Designing a nanobody against a Eubacterium acetyltransferase

A protein surface made of strands and loops poses a mixed chemical problem. Its nonpolar side chains favor burial, while its backbone and charged groups need new partners if they give up water. Our site, on a GNAT family acetyltransferase from Eubacterium, has all of these close together.

The target sequence is: MITKMGVPFNGLAGAGFSGSYKGMRFFMKTYDKENISVFVYPEPYNFENTKDENKEKVEFPYTHEGVDQCIDWLNQKYIDDKDKWDEAFNSRMNAE

The starting nanobody is: EVQLVESGGGVVQPGRSLRLSCAASGFTFSKSVMHWVRQAPGKGLEWIGYIYSPEFANYNPSLKSLVTISRDDSTNTLYLQMNSLRAEDTAIYYCAKGKTPYPGSYDLGYLEYWGKGTLVTVSS

Predicted starting complex, target first:
Amino acid sequence: MITKMGVPFNGLAGAGFSGSYKGMRFFMKTYDKENISVFVYPEPYNFENTKDENKEKVEFPYTHEGVDQCIDWLNQKYIDDKDKWDEAFNSRMNAE
Amino acid sequence: EVQLVESGGGVVQPGRSLRLSCAASGFTFSKSVMHWVRQAPGKGLEWIGYIYSPEFANYNPSLKSLVTISRDDSTNTLYLQMNSLRAEDTAIYYCAKGKTPYPGSYDLGYLEYWGKGTLVTVSS
Repeated sequence: MITKMGVPFNGLAGAGFSGSYKGMRFFMKTYDKENISVFVYPEPYNFENTKDENKEKVEFPYTHEGVDQCIDWLNQKYIDDKDKWDEAFNSRMNAE
Repeated sequence: EVQLVESGGGVVQPGRSLRLSCAASGFTFSKSVMHWVRQAPGKGLEWIGYIYSPEFANYNPSLKSLVTISRDDSTNTLYLQMNSLRAEDTAIYYCAKGKTPYPGSYDLGYLEYWGKGTLVTVSS
């Protein structure tokens, strides 16, 4: 399960926060210091090299409570589309 | 004694893929957060990412390279898959072990044990 452990609140205004959980990659960043943009996309490519059509995005307020909302959303997205993420996880090392 | 031994480096053409391995011994691998770090010629150290468990990894969000970190706890082996390699990926690649730091904004000083590195050269 994804936790907010180590989410760098101030770093969200800088480079952002990137990771993966069981085939679901995620990226969180604030571009305006008002909202956190949260993206999910399948393994194996990073945010920049994943086609926009394969990304799903939401926004929450740029507050500590908003970070909690981001984490809750990420965990729900994992559960909701588990078969998609499992497929990406099982093939993540085969990409060329 | 903690030992980390990287392998799999070499000369490779742009656009190709390469998988690096890190053989670990002398500690409980499955309970350790493992890291990949690289150093391009004449540059500083660049953190690639770390992996908590086979399911959960975090990556440097500024890294443009196409990488996937994985681990096999049954063989005490850490992996780095690199895809669509570019000249900018030329570097010495290190695996490392240390305290669990905050991800994202990150002091490499938490990494206590380092391998000797394996050189990857991406050249046409």

Numbering runs sequentially along each chain, without an antibody numbering scheme. All structures and binding effects here are computed estimates that only experiments could confirm. Each candidate is made from, and compared with, the best design so far, which we call the reference.

The thing to know about P103N, in the binder's CDR3 loop, is that it weakens the predicted interaction. A rigid proline becomes a polar amide, but neither design can be placed reliably on the target, so contacts offer no explanation.

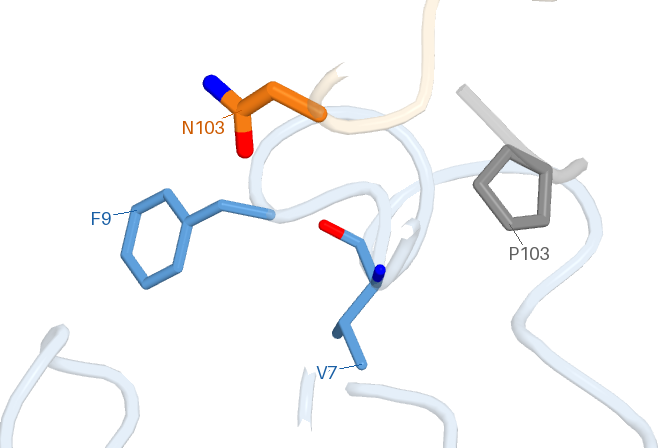
P103N near target V7 and F9, with the old side chain gray, the new one orange and target residues blue. These views use one predicted model apiece and draw its polar contacts as dashes; the discussion ignores those that don't recur across predictions.

Change: F56Y with Y59G, in CDR2. Effect on the binder's predicted hold: looser. One ring gains a hydroxyl and another is removed. The binding geometry is still uncertain, and the start remains the reference.

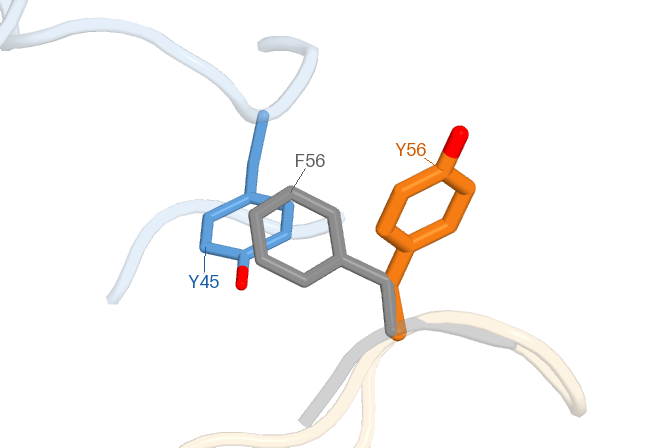
F56Y, shown with target Y45.

The way I see it, N58F in CDR2 is a large predicted gain for binding. A defined complex emerges, with the new phenyl ring against target F17 and F26. Replacing a polar amide with an aromatic ring plausibly gives the binder a hydrophobic anchor. Beside it, binder E55, A57 and Y59 form backbone hydrogen bonds with target K22, S20 and S18, respectively, as paired strands do. This candidate becomes the reference.

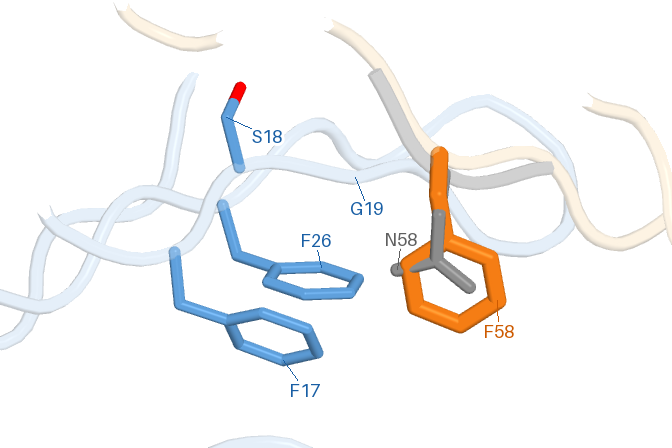
N58F with target F17, S18, G19 and F26.

Following A57K and Y59F, the complex shows greatly impaired predicted binding and loses its defined arrangement. In the reference, both positions bond to the target backbone, and binder Y59 also lies against target G19 and R25. The long, charged lysine or the missing hydroxyl could be responsible.

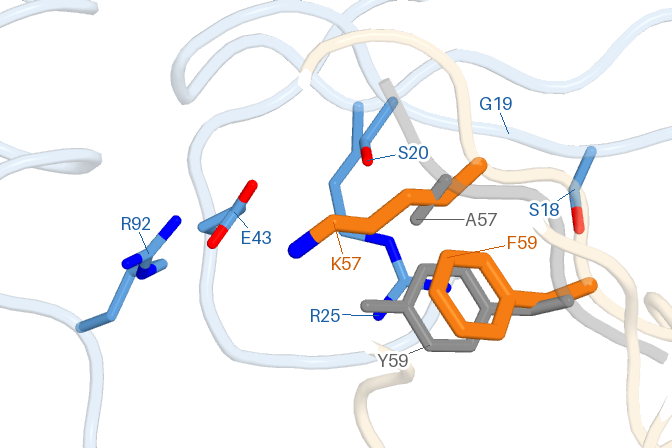
A57K and Y59F with target S18, G19, S20 and R25.

The thing to know about P54G with Y106L is that the pair sharply weakens the modelled interaction. Binder P54 only grazes target F89 and R92, as binder Y106 does target G16, yet the candidate has no reliable placement. Such light contacts hardly explain this, though glycine may make CDR2 too flexible.

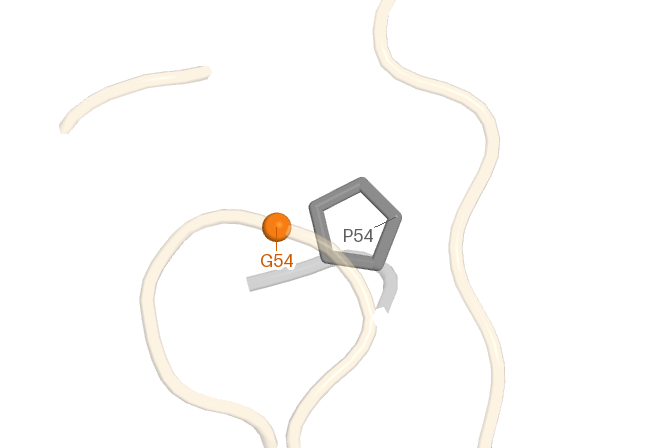
P54G overlaid on the reference pose, with no target residue close enough to draw.

Change: F58W with P103Y. Effect on the predicted hold: looser. Tryptophan keeps target F26 but trades F17 for S18 and G19, while binder position 103 shifts from target M5 and G6 to G6 and V7. Binder P61 and N83 also lose target F27 and E96, respectively. The larger indole may fit less neatly, but the tyrosine could share the blame.

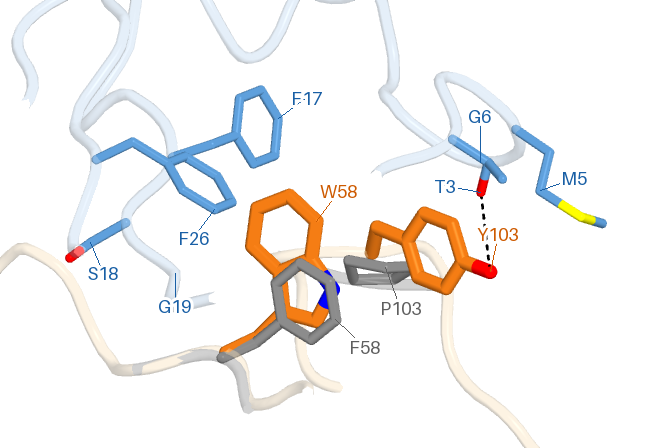
F58W and P103Y with target M5, G6, F17 and F26.

As I read it, A57Y with Y106L is a large predicted loss. With no dependable geometry, neither the backbone bond to target S20 nor the faint contact with target G16 can be traced. Tyrosine may crowd the paired strands, although Y106L is common to this loss and an earlier one.

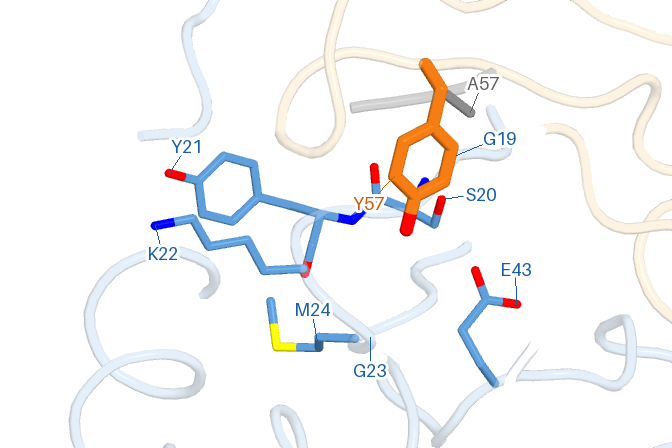
A57Y overlaid on the reference pose, near target S20, Y21 and K22.

Following P54N alone, predicted binding is much poorer. The residue now brushes target M1 and Y21 instead of F89 and R92. Binder Y59 gains contact and a hydrogen bond with target S20, and binder L66 meets target N46. However, binder E55 loses its backbone bond to target K22, and framework residues S17 and R19 let go of target A95 and M93. Proline probably matters by shaping the loop, which would also fit the glycine result.

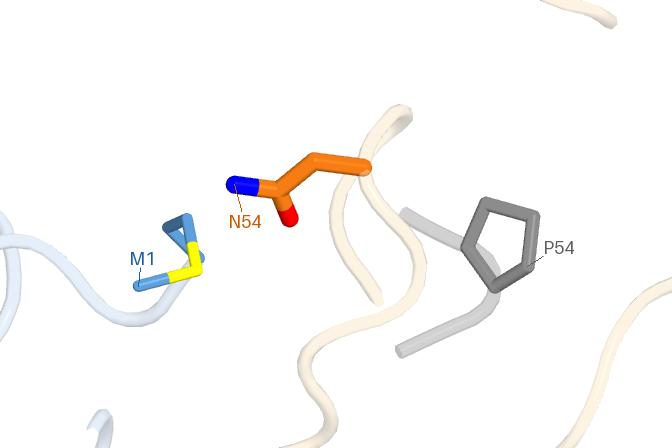
P54N beside target M1.

The thing to know about F58H with Y59R is that it greatly weakens the predicted interaction, leaving no trustworthy complex. Histidine is a more polar partner for target F17 and F26, and arginine puts positive charge where tyrosine lay against target R25. Either could be costly.

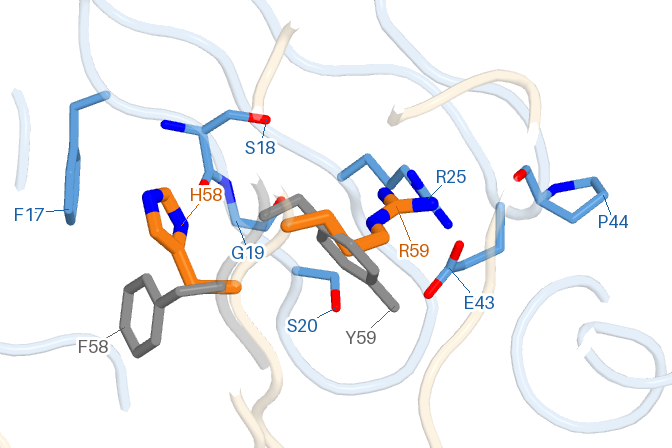
F58H and Y59R overlaid on the reference pose, with target F17, S18, G19 and R25.

Change: Y59W. Effect on the computed hold: much looser. Locally, tryptophan keeps the backbone bond to target S18 and the contacts with G19 and R25, adding packing on S18 and a hydrogen bond to S20. Elsewhere, binder F58, P61 and S17 lose target F26, F27 and A95, respectively. The bigger ring seems to gain its contacts at the expense of the wider fit.

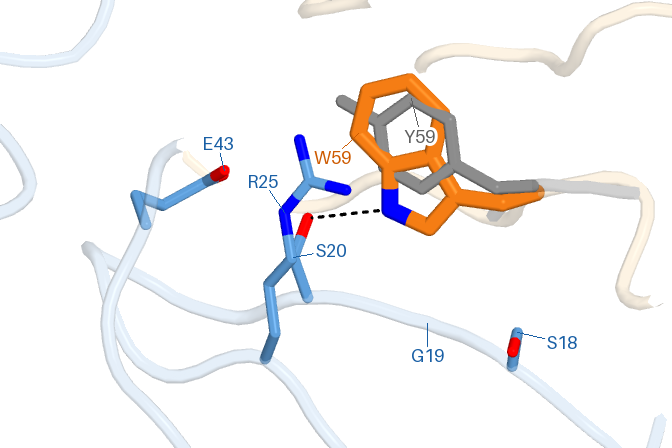
Y59W with target S18, G19, S20 and R25.

The way I see it, F56M with Y106G is a predicted gain. Methionine keeps target I2 and Y21 while giving up F26, glycine drops the faint contact with target G16, and binder P61 loses target F27. These losses do not explain an improvement. A flexible side chain may settle better at 56, or glycine may relax CDR3. Both substitutions enter the reference.

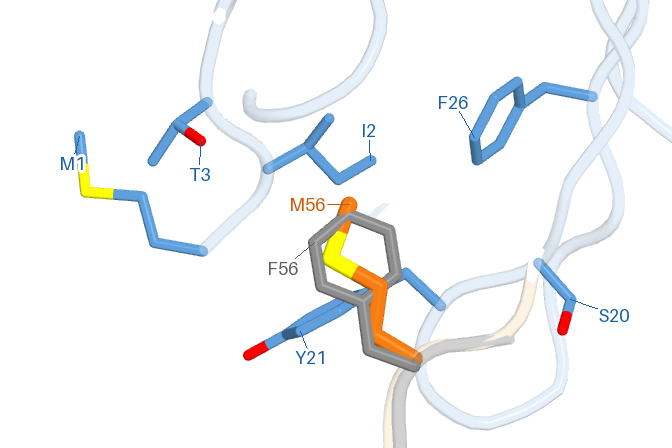
F56M with target I2, Y21 and F26.

Following S105Y and Y110G, the complex shows improved predicted binding. Where serine had no lasting contact, binder Y105 rests against target P8 and F17 and hydrogen bonds to the backbone of target S18. Position 110 has no steady partner before or after. Binder P61 regains target F27, while binder P103 loses target F17. Tyrosine's ability to pack and hydrogen bond at once is an attractive explanation, but its effect is not separated from that of Y110G. Both are carried forward.

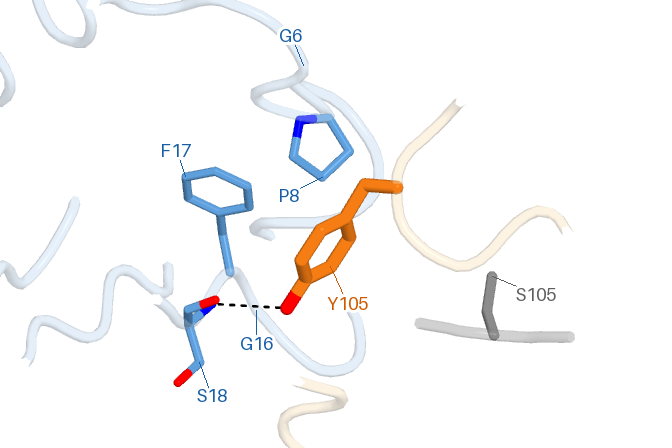
S105Y with target P8, F17 and S18.

The thing to know about M56K is that it severely weakens the predicted interaction, and the binder no longer has a clear placement. Methionine lies against target I2 and Y21. Lysine is similarly long and flexible, so the likely cost is bringing a charge into that nonpolar patch.

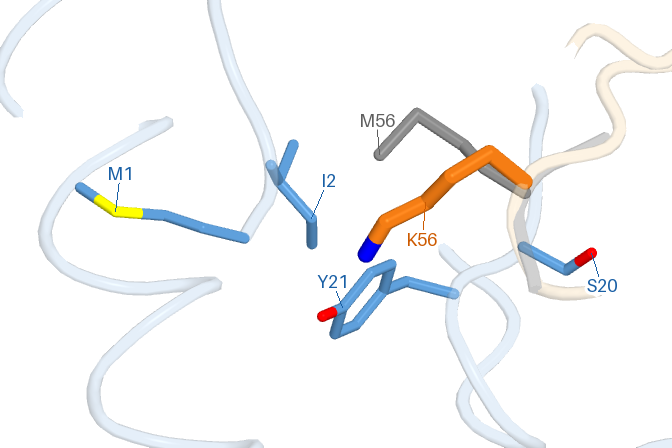
M56K overlaid on the reference pose, near target I2 and Y21.

Change: E55K with A57S. Effect on the expected hold: much looser. Both backbone bonds survive, but position 55 loses target Y21 and now sets a positive charge beside target K22. Binder S17 and R19 also lose their links to target A95 and M93. Repulsion is a reasonable inference, though the serine may contribute.

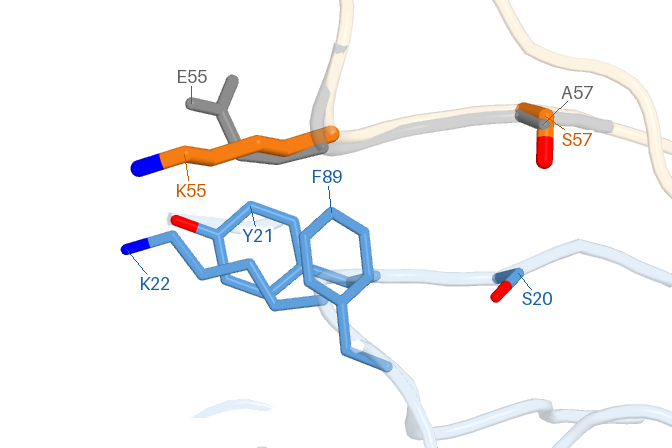
E55K and A57S with target S20, Y21, K22 and F89.

To my eye, M56I with Y59H is a large loss for modelled binding. Isoleucine keeps target Y21 but misses I2, and histidine keeps the backbone bond to target S18 but no longer covers G19 and R25. Binder E55 and F58 lose target Y21 and F26, respectively. Backbone pairing apparently needs side-chain packing around it.

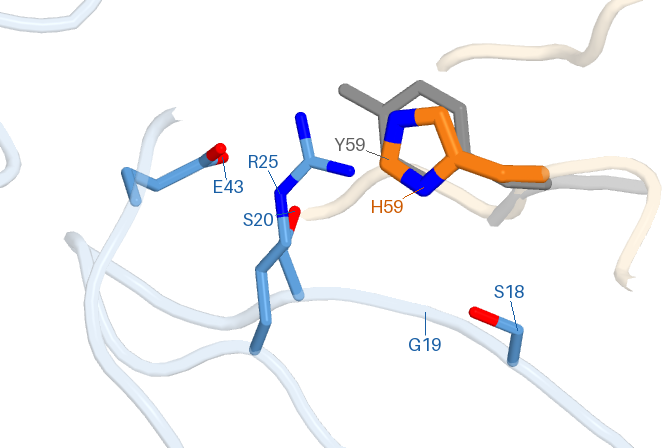
Y59H with target S18, G19 and R25.

Following A57H and F58L, predicted binding falls steeply, and no reliable arrangement remains. Histidine adds bulk at the position paired with target S20, while leucine removes the ring that met target F17 and F26. This pair alone cannot tell us which matters more.

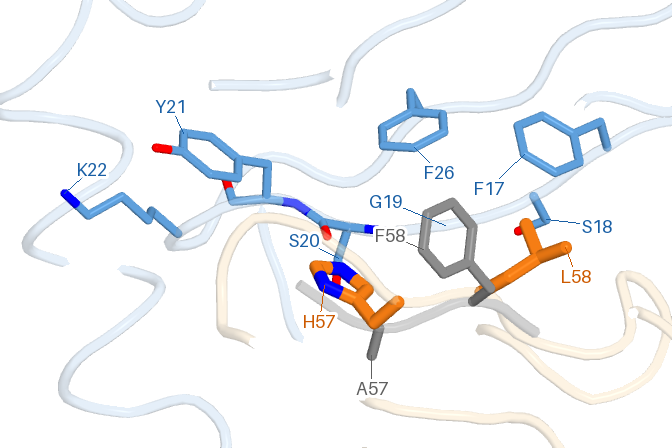
A57H and F58L overlaid on the reference pose, with target F17, S20, Y21 and F26.

The thing to know about F58L alone is that it weakens the predicted interaction. Leucine still reaches target F17 and F26, but presumably matches them less well than a flat aromatic ring does. The loss is milder than with A57H included, suggesting that histidine at 57 carries its own penalty.

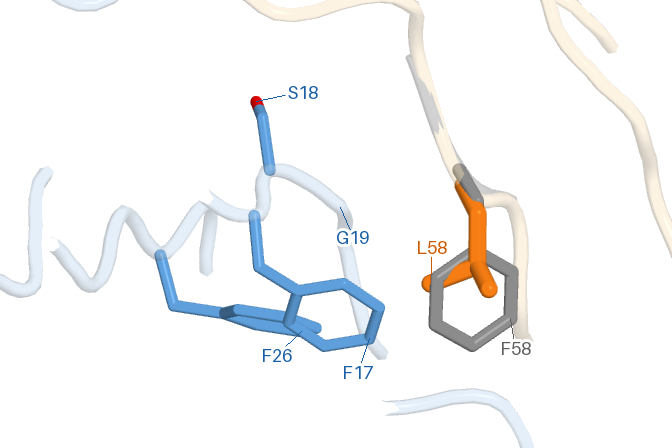
F58L with target F17, S18, G19 and F26.

Change: E55L. Effect on the predicted hold: much looser. Leucine retains the backbone bond and packing with target K22, and exchanges target Y21 for F89. Since a neutral residue also fares badly, repulsion cannot be the whole story at 55. Glutamate's contact with target Y21 and its negative charge near target K22 may both help.

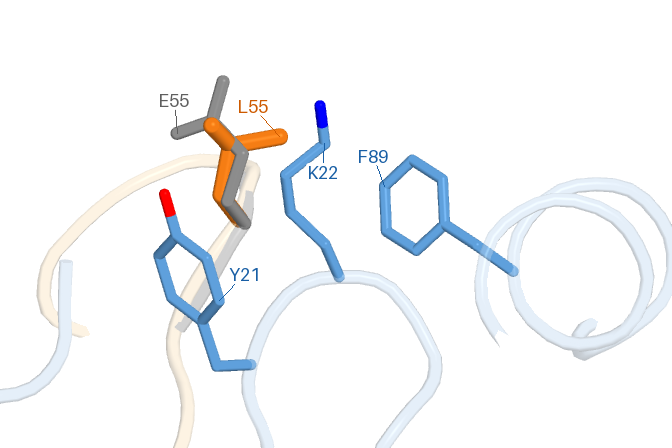
E55L with target Y21, K22 and F89.

The best design overall is the reference carrying F56M, N58F, S105Y, Y106G and Y110G. It is predicted to bind far better than the start, with a confidently modelled interface.

Its sequence is: EVQLVESGGGVVQPGRSLRLSCAASGFTFSKSVMHWVRQAPGKGLEWIGYIYSPEMAFYNPSLKSLVTISRDDSTNTLYLQMNSLRAEDTAIYYCAKGKTPYPGYGDLGGLEYWGKGTLVTVSS

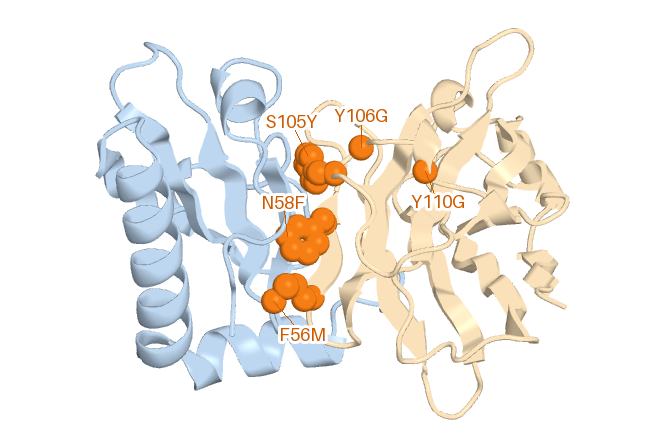
The final complex, with the target pale blue, the binder pale orange and side chains that differ from the start as orange spheres.

What does this target want? The predictions favor a CDR2 that pairs its backbone at 55, 57 and 59 with target K22, S20 and S18, supported by closely fitting side chains. The clearest preference is phenylalanine at binder 58, against target F17 and F26. Around it, the favored binder has proline at 54, glutamate at 55, a nonpolar residue such as methionine at 56, and tyrosine at 59. A small alanine is the safest choice at 57, although its replacements all come paired with other substitutions.

Beyond CDR2, the predictions favor tyrosine at binder 105, against target P8 and F17, in a CDR3 that also has glycines at 106 and 110. The framework shares the interface too: binder P61 meets target F27, binder residues 65 to 68 reach target R25 and the loop around Y45, and binder R19, S70 and Q81 gather around target M93.

The predictions argue against lysine at 56, giving up the proline at 54 or the glutamate at 55, and tryptophan at 59, and less directly against bulk at 57. They favor keeping the whole interface seated over adding contacts at any one residue.